# Redesigning a minibinder against a Bacteroides DUF2019 protein

A single tryptophan sits amid the helices of this binding site, with greasy side chains on one side of it and polar ones on the other. The site belongs to a DUF2019 domain-containing protein from Bacteroides, and its designed partner was a helical minibinder of 92 residues.

Target sequence: METLEKIKVDFEKFAIEQSCAFAEGEGKKTNRFHKKIQLLHKQAKELDCINVFESFLDNKNENVMLWASIFCLEISPKLAWKNLVNLSHSSEPIISLSAKATLDSLRKGR

Starting binder: SDEIIDEIVEFILEALKKKNGFDADLIAEIIKYIAYSEAILLGGDALYSDEIEKRLVKAAKKVVEKAEDDDEEEAEKELRELLKEIKKFLKK

Computed backbone of the complex, before any changes:
């Protein structure tokens, strides 16, 4: 069973694989893992268990940390914000631009 | 401000100039990456449908075609218009 554990295992795996596919320039493969991550997020929302992603807020992989921080903005706002600020300085443009865009949206939403 | 849009445009246009650079699928994915976080922040179920993804890829193909024709001004124009349309869509 262990649906929540499967969500956690799959999330980390798909986020790592997405970053690898992106680094290889594999657009369709990158998008496929993005869709899988999106589905896990939707599933966690439907089960009211977004908190399963909190354990990844200190993950060493920047793409895992990025998605976990975005998903946890409502339940862990201070840590998620801190992570996004740090990620906005990443040497990986897709990570830094995604973090910057998220922060820009947050500031404009005040 | 529009500083983030300028950075996104610069990143995509520079990547298009390189051998083994970005194709239309990767450009569409980059835009989804960025827009997905904004969709979540707006609190909607504005995750992309298959129809929107097809429109993104189609628009990204126009950007690639202009860049391949060495029409960098038109490629930038198409890309900026695509990014503006995405932002408008997410605000609805």
């Amino acid at each position: 069973m262990e649906t929540l554990e499967k969500i956690k295992v799959d999330f980390e795996k798909f986020a790592i694989e997405q970053s690898c596919a992106f680094a290889e320039g594999e657009g369709k493969k990158t998008n496929r893992f993005h869709k899988k991550i999106q589905l896990l997020h939707k599933q966690a929302k439907e089960l009211d268990c977004i908190n399963v992603f909190e354990s990844f807020l200190d993950n060493k992989n920047e793409n895992v940390m990025l998605w976990a921080s975005i998903f946890c903005l409502e339940i862990s706002p201070k840590l998620a914000w801190k992570n996004l600020v740090n990620l906005s300085h990443s040497s990986e443009p897709i990570i830094s631009l995604s973090a910057k865009a998220t922060l820009d949206s947050l500031r404009k939403g005040r | 401000s529009d500083e983030i849009i300028d950075e996104i445009v610069e990143f995509i246009l520079e990547a298009l100039k390189k051998k083994n650079g970005f194709d239309a699928d990767l450009i569409a994915e980059i835009i989804k990456y960025i827009a997905y976080s904004e969709a979540i922040l707006l609190g909607g179920d504005a995750l992309y449908s298959d129809e929107i993804e097809k429109r993104l890829v189609k628009a990204a193909k126009k950007v690639v075609e202009k860049a391949e024709d060495d029409d960098e001004e038109e490629a930038e124009k198409e890309l900026r218009e695509l990014l503006k349309e995405i932002k408008k869509f997410l605000k609805k």

All structures and outcomes here were computed, by comparing predicted interfaces, and none was measured.

The binder's second helix ran across the site, past that tryptophan, Trp67, while its first helix lay against the target's Pro93 to Ala101 stretch. Each candidate carried swaps in the binder and was compared with the parent, the best design up to that point.

## Leu26Lys

Leu26, early in the second helix, rested against the target's Phe22, Gly25 and Gly27. The Leu26Lys variant showed reduced predicted binding. Lysine hydrogen-bonded to the backbone of the target's Phe22 but lost Gly27. Its positive charge may have been unwelcome so near the target's Lys28.

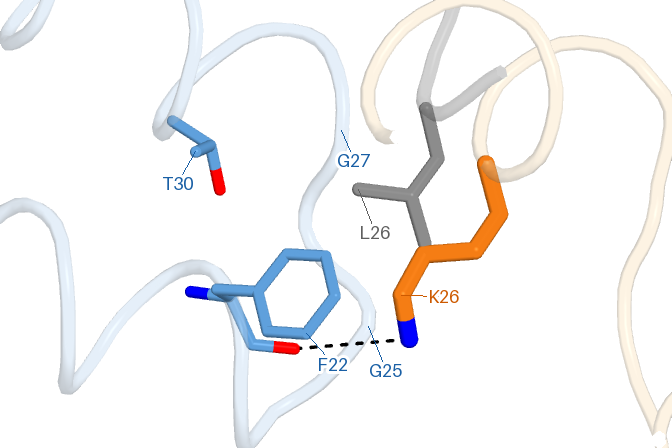
Leu26Lys beside Phe22, Gly25 and Gly27, with the old side chain gray, the new one orange and target residues blue. Only one of the repeated predictions is pictured each time, with dashes for its possible hydrogen bonds; a bond that most other predictions lack is treated as absent in the text.

## Ile30Ser

One turn along, Ile30 pressed against the target's Phe22 and Ile94. The predicted call on Ile30Ser: better. Serine only grazed those residues, but the binder's Phe22 and Tyr33 both gained contact with the target's Phe22. The smaller side chain probably let the aromatic rings gather. This became the parent.

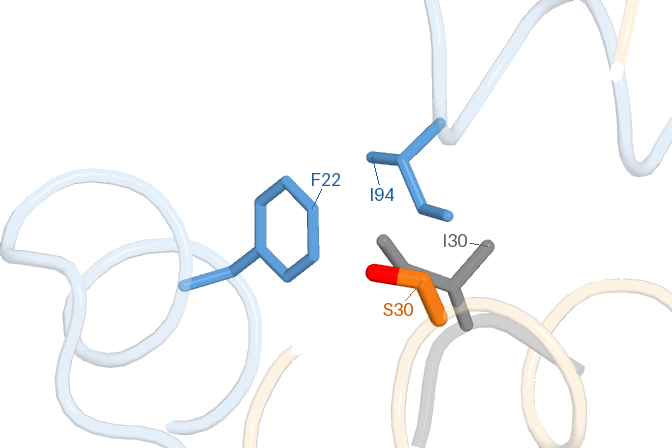
Ile30Ser near the target's Phe22 and Ile94.

## Ile4Val

In the first helix, Ile4 lay against the target's Lys100 and Ala101. Think of Ile4Val as a predicted downgrade. Valine kept both contacts and added the target's Asp104, which lost a salt bridge with the binder's Lys87. Isoleucine's shape may simply have fitted better.

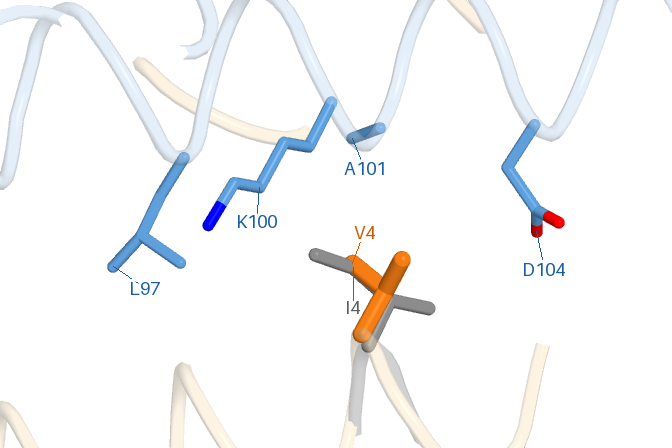
Ile4Val with the target's Lys100, Ala101 and Asp104.

## Leu41Ala + Glu53Asp

Leu41, late in the second helix, touched the target's Leu73, Thr102 and Leu106, while Glu53 in the third formed a salt bridge with the target's Lys35. This variant showed improved binding in the model and became the parent.

Alanine kept only Leu106, aspartate preserved the bridge, and the binder's Leu42 gained the target's Ser105. Less bulk may have let the helix settle differently, though the binder's Tyr36 and Ser37 lost contacts and this candidate alone could not credit either swap.

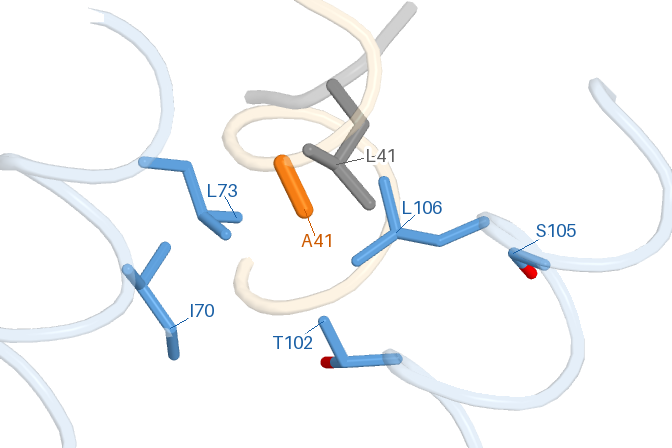
Leu41Ala near the target's Leu73, Thr102 and Leu106.

## Tyr33Gln + Lys91Leu

The central Tyr33 touched the target's Gln18, Phe22, Trp67 and Ile94 and hydrogen-bonded to Asn63. Lys91, in the last helix, grazed the target's Arg110. The predicted call: about the same, so the parent stayed. Leu91 made no lasting contact. Glutamine held on to Trp67 and Ile94 and bonded to Gln18 and Asn63, apparently covering much of the ring's job.

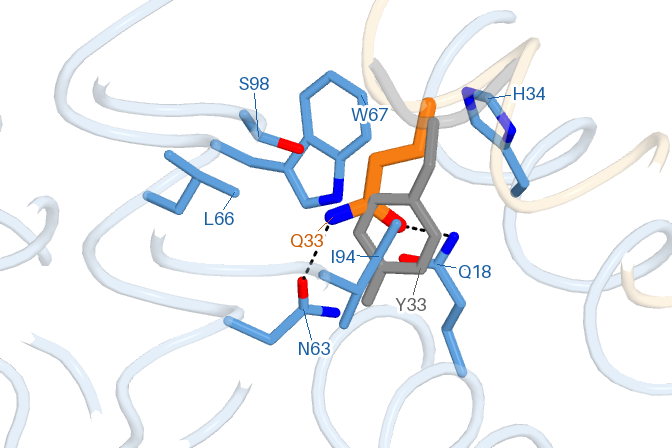
Tyr33Gln among the target's Gln18, Asn63, Trp67 and Ile94.

## Asp53Glu

This swap restored the original residue where Asp53 paired with the target's Lys35. Think of it as neutral for predicted binding, leaving Asp53 in the parent. Glutamate lost the salt bridge and only brushed the target's Asn31. That suggests the bridge was dispensable and that Leu41Ala supplied most of the earlier gain.

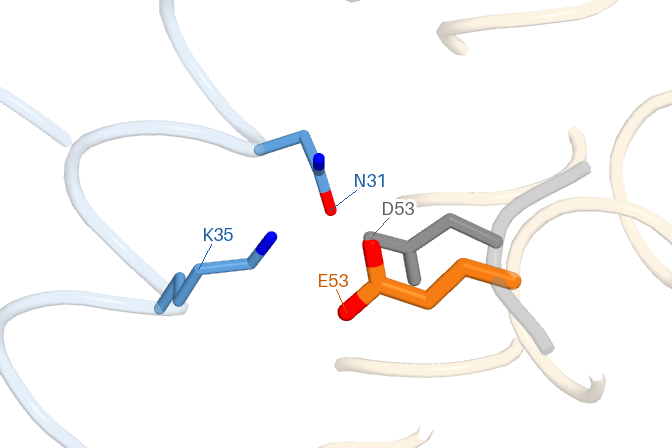
Asp53Glu near the target's Asn31 and Lys35.

## Asn20Pro + Tyr36Thr

Asn20 sat in a loop with no regular target contact, and Tyr36 leaned on the target's His34 and Gln38. The variant showed essentially unchanged predicted binding. Proline also stayed clear of the target, while threonine kept both of tyrosine's partners and added Trp67. A large ring seemed unnecessary there.

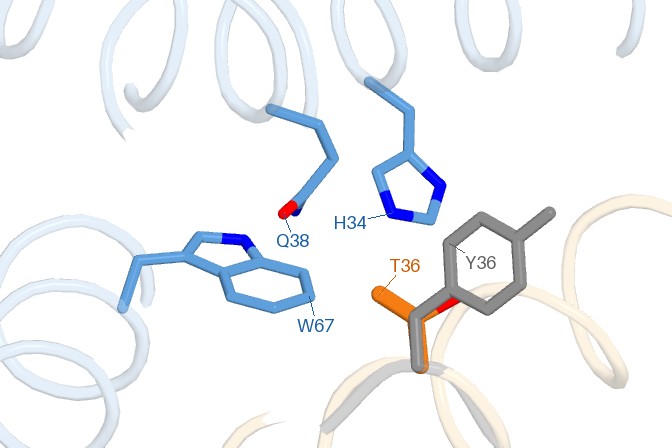
Tyr36Thr with the target's His34, Gln38 and Trp67.

## Leu26Tyr + Leu42Phe

Leu26 covered the target's Phe22, Gly25 and Gly27, and Leu42, at the helix's other end, met Ser105, Leu106 and Arg110. The computed call: worse. Phenylalanine added the target's Gly109, but tyrosine lost Gly27, and the two chains' Phe22 rings parted. Either new ring could have been too bulky.

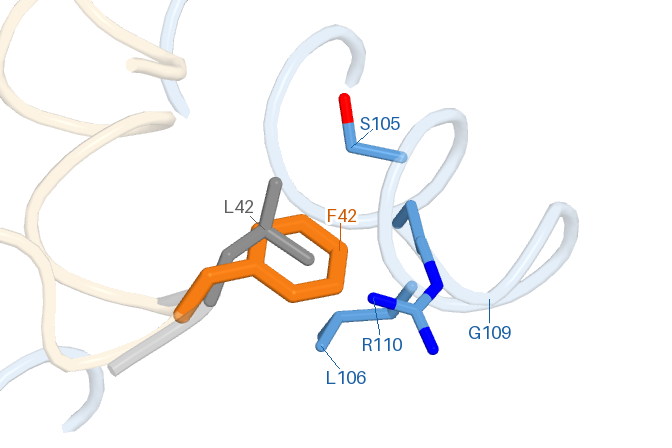
Leu42Phe beside the target's Ser105, Leu106, Gly109 and Arg110.

## Tyr33Ser + Ser37Tyr

Tyr33 spanned the center of the site, while Ser37, a turn later, lightly touched the target's Trp67, Ile70, Ser98 and Thr102. Think of this pair as a large predicted downgrade.

Ser33 traded all of tyrosine's contacts for a hydrogen bond to the target's His34. Tyr37 reached Leu66 and bonded to Trp67, but the binder's Ile34 and Ile40 lost the target's Leu97 and Phe71, respectively. Moving the ring probably emptied one space and crowded another.

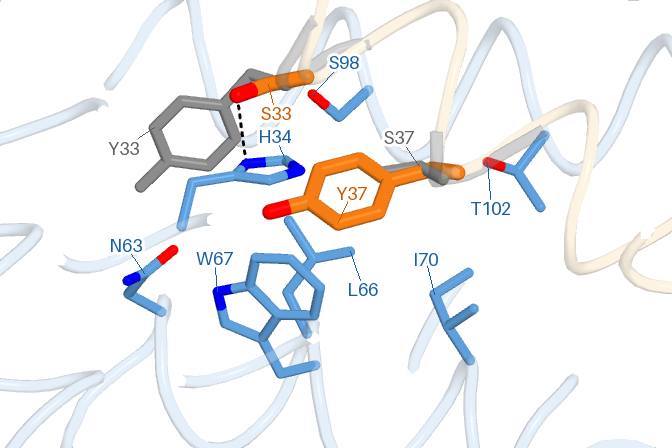
Tyr33Ser + Ser37Tyr around the target's His34, Leu66, Trp67 and Ile70.

## Asp25Glu + Tyr33Val

Asp25 met the target's Gly27 and Lys28, and Tyr33 had its broad contact around Trp67. The variant showed about the same modelled binding. Glutamate kept aspartate's partners, while valine retained only the target's Trp67 and Ile94. Those nonpolar contacts may have mattered more than the hydrogen bond to Asn63.

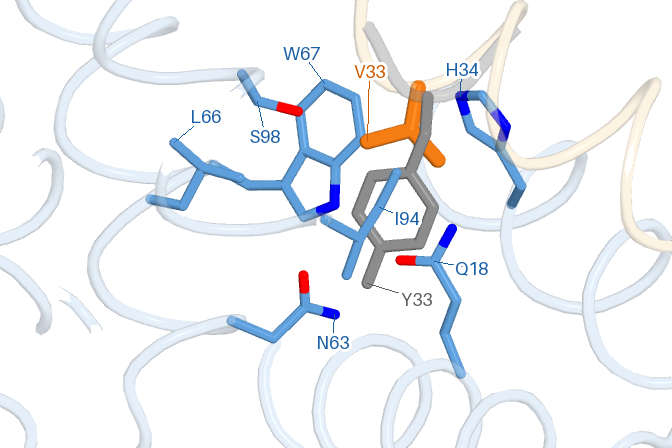
Tyr33Val near the target's Asn63, Trp67 and Ile94.

## Glu38Val

Glu38, in the second helix, rested on the target's Ala101. The predicted call: no real difference. Valine touched the same alanine, though the binder's Leu42 lost the target's Arg110. The acidic group apparently contributed little.

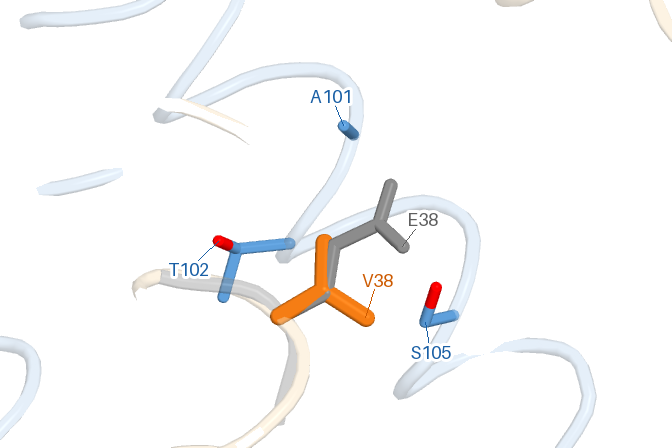
Glu38Val beside the target's Ala101, Thr102 and Ser105.

## Leu26Glu + Asp45Glu

Leu26 lay over the target's Phe22, Gly25 and Gly27, and Asp45, in a loop, formed a salt bridge with the target's Lys45. Think of these swaps as neutral in the prediction. Glu26 kept only Gly25, and Glu45 was left skimming the lysine. The binder's Glu38 gained a hydrogen bond to the target's Ser105, so either that compensated or the lost contacts mattered little.

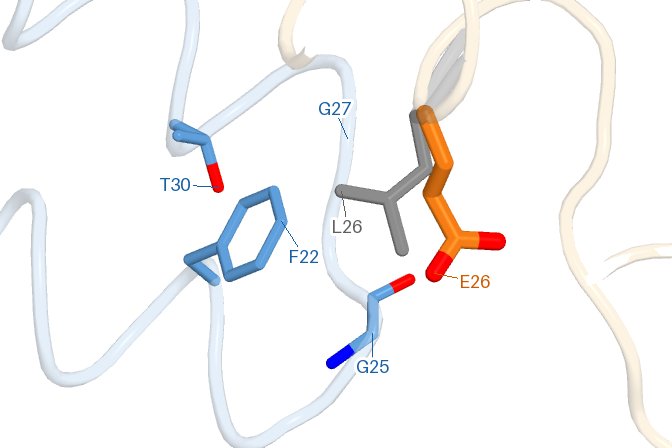
Leu26Glu near the target's Phe22, Gly25 and Gly27.

## Ser37Leu

Ser37 sat just within reach of the target's Trp67, Ile70, Ser98 and Thr102. The Ser37Leu variant showed weaker predicted binding. Leucine made firm contact with the target's Leu66, Trp67 and Ile70, but the binder's Tyr33 lost Trp67. Although its chemistry suited this greasy patch, leucine probably took up too much room.

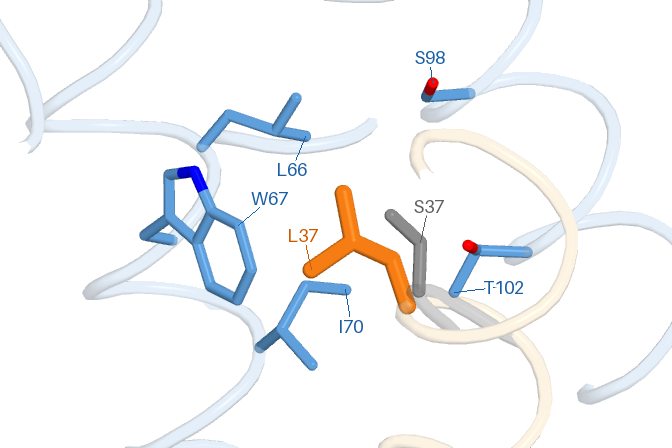
Ser37Leu against the target's Leu66, Trp67 and Ile70.

## Ser37Leu + Glu38Val

This candidate replaced both Ser37, near the target's Trp67, and Glu38, on the target's Ala101. The computed call: worse. Valine kept Ala101, and leucine again took Trp67 from Tyr33. The binder's Glu29 also lost its bond to the target's Gln18. Given the two single swaps, leucine was the likely cause.

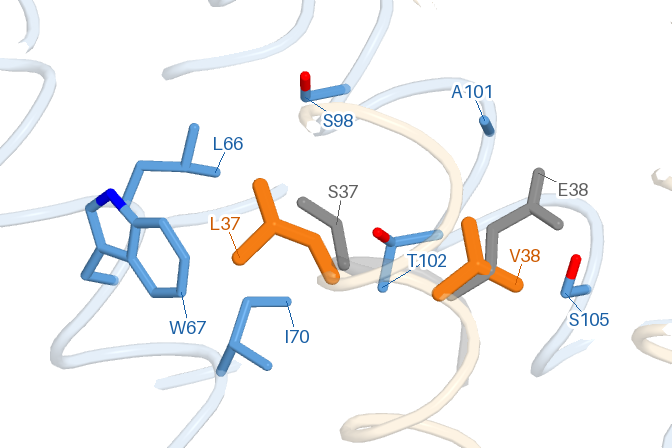
Ser37Leu + Glu38Val with the target's Leu66, Trp67, Ile70 and Ala101.

## Glu29Asn + Lys32Ser

These second-helix residues faced the site's polar side, where Glu29 hydrogen-bonded to the target's Gln18 and His34, and Lys32 to Asn31. Think of the pair as a major downgrade to predicted binding. Asparagine bonded to Asn31 but lost Gln18 and His34, while serine made only glancing contact. The shorter side chains probably could not span the polar network, though their separate effects were unresolved.

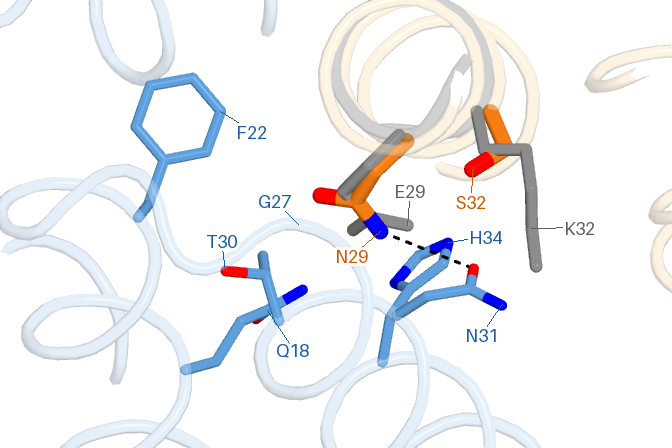
Glu29Asn + Lys32Ser facing the target's Gln18, Asn31 and His34.

## Phe22Ile + Tyr33Leu

The binder's Phe22, in a loop, touched the target's Phe22, as did Tyr33 from its place beside Trp67. The variant showed sharply reduced predicted binding.

Isoleucine fell out of contact, and leucine met the target's Phe22, His34 and Ile94 but missed Trp67. The Glu29 bond to Gln18 and the Lys32 bond to Asn31 also disappeared. Glutamine and valine at position 33 had both kept Trp67, so its loss is a plausible cause, although Phe22Ile may share the blame.

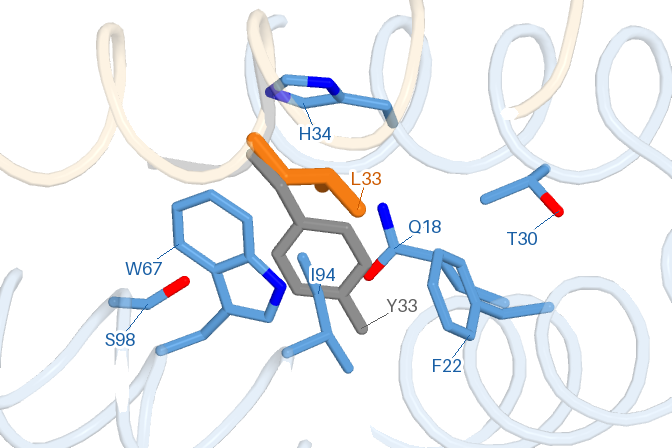
Tyr33Leu among the target's Phe22, His34, Trp67 and Ile94.

## Ile4Met

Ile4 was the first helix's contact with the target's Lys100 and Ala101. The predicted call on Ile4Met: worse. Methionine touched the same residues, so the contacts offered no explanation. With valine also disfavored, this spot seemed particular about shape.

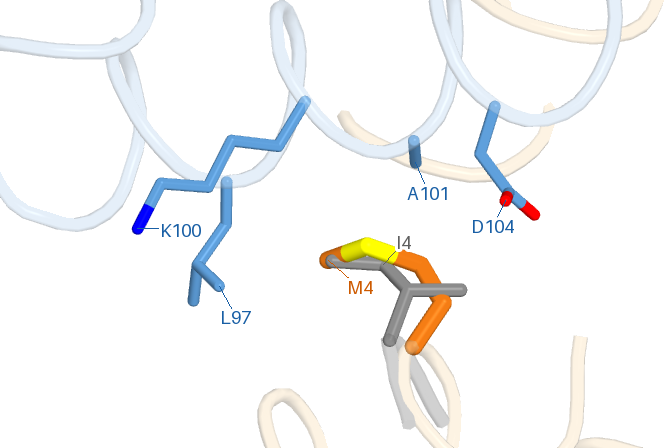
Ile4Met beside the target's Lys100 and Ala101.

## Phe22Met + Glu29Tyr

The binder's Phe22 met its namesake on the target, and Glu29 bonded to the target's Gln18 and His34. Think of this combination as a downgrade to modelled binding. Methionine scarcely reached the target's ring. Tyrosine spread across Gln18, Phe22, Thr30, Asn31 and His34 but, like asparagine before it, lost both of glutamate's hydrogen bonds. Broader contact may not have made up for them, though methionine could also have contributed.

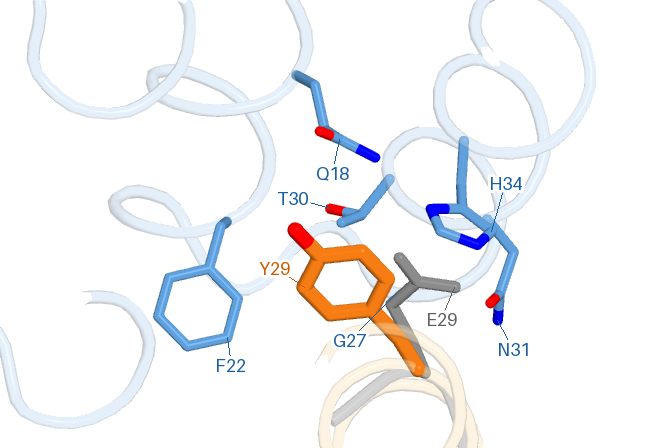
Glu29Tyr with the target's Gln18, Phe22, Thr30, Asn31 and His34.

## Leu26His

Leu26 still sat against the target's Phe22, Gly25 and Gly27. The Leu26His variant showed roughly unchanged predicted binding. Histidine lost Gly27 and bonded to the backbone of the target's Phe22, just as lysine had in an earlier parent. Those contacts therefore could not explain the differing outcomes, but histidine's largely neutral charge might.

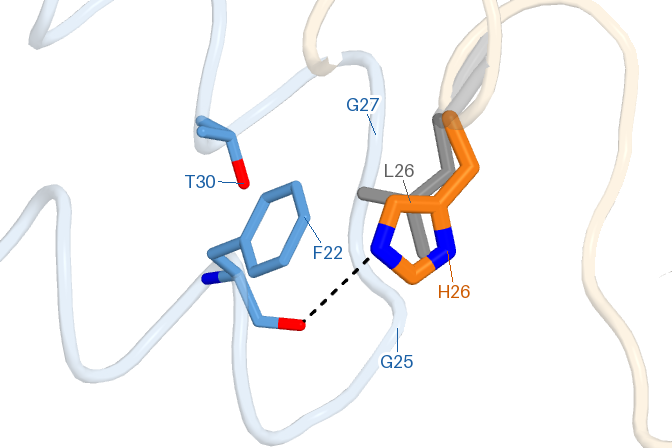
Leu26His near the target's Phe22, Gly25 and Gly27.

## The resulting design

The best design carried Ile30Ser + Leu41Ala + Glu53Asp. It was predicted to bind far better than the starting binder, with a confidently modelled interface.

Final binder: SDEIIDEIVEFILEALKKKNGFDADLIAESIKYIAYSEAIALGGDALYSDEIDKRLVKAAKKVVEKAEDDDEEEAEKELRELLKEIKKFLKK

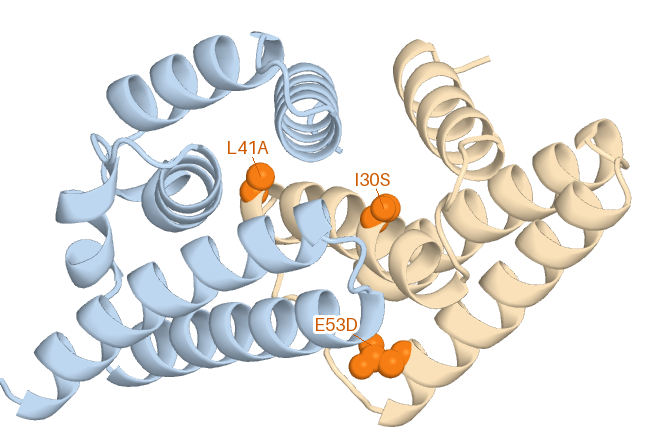
The final complex, with the target pale blue, the binder pale orange and side chains that differ from the start as orange spheres.

## What this target wants

The predictions favor a second helix with small side chains at close quarters: serine at binder positions 30 and 37, and probably alanine at 41. Bulk at 37 is best avoided, even though it adds contacts.

Around those small residues, the favored design has Glu29 bonding to the target's Gln18 and His34, Lys32 reaching Asn31, and a position 33 that touches Trp67 and Ile94. Tyrosine does that last job, and glutamine and valine appeared adequate. The binder's Phe22 also looks worth keeping. These preferences come mostly from paired swaps, so they are less certain.

In the first helix, the predictions prefer isoleucine at position 4 to valine or methionine. Position 26 accepts leucine, histidine or apparently glutamate, but disfavors lysine and possibly tyrosine. Positions 25, 36 and 38, and the acids at 45 and 53, tolerated the swaps tried and seem the safest places to vary.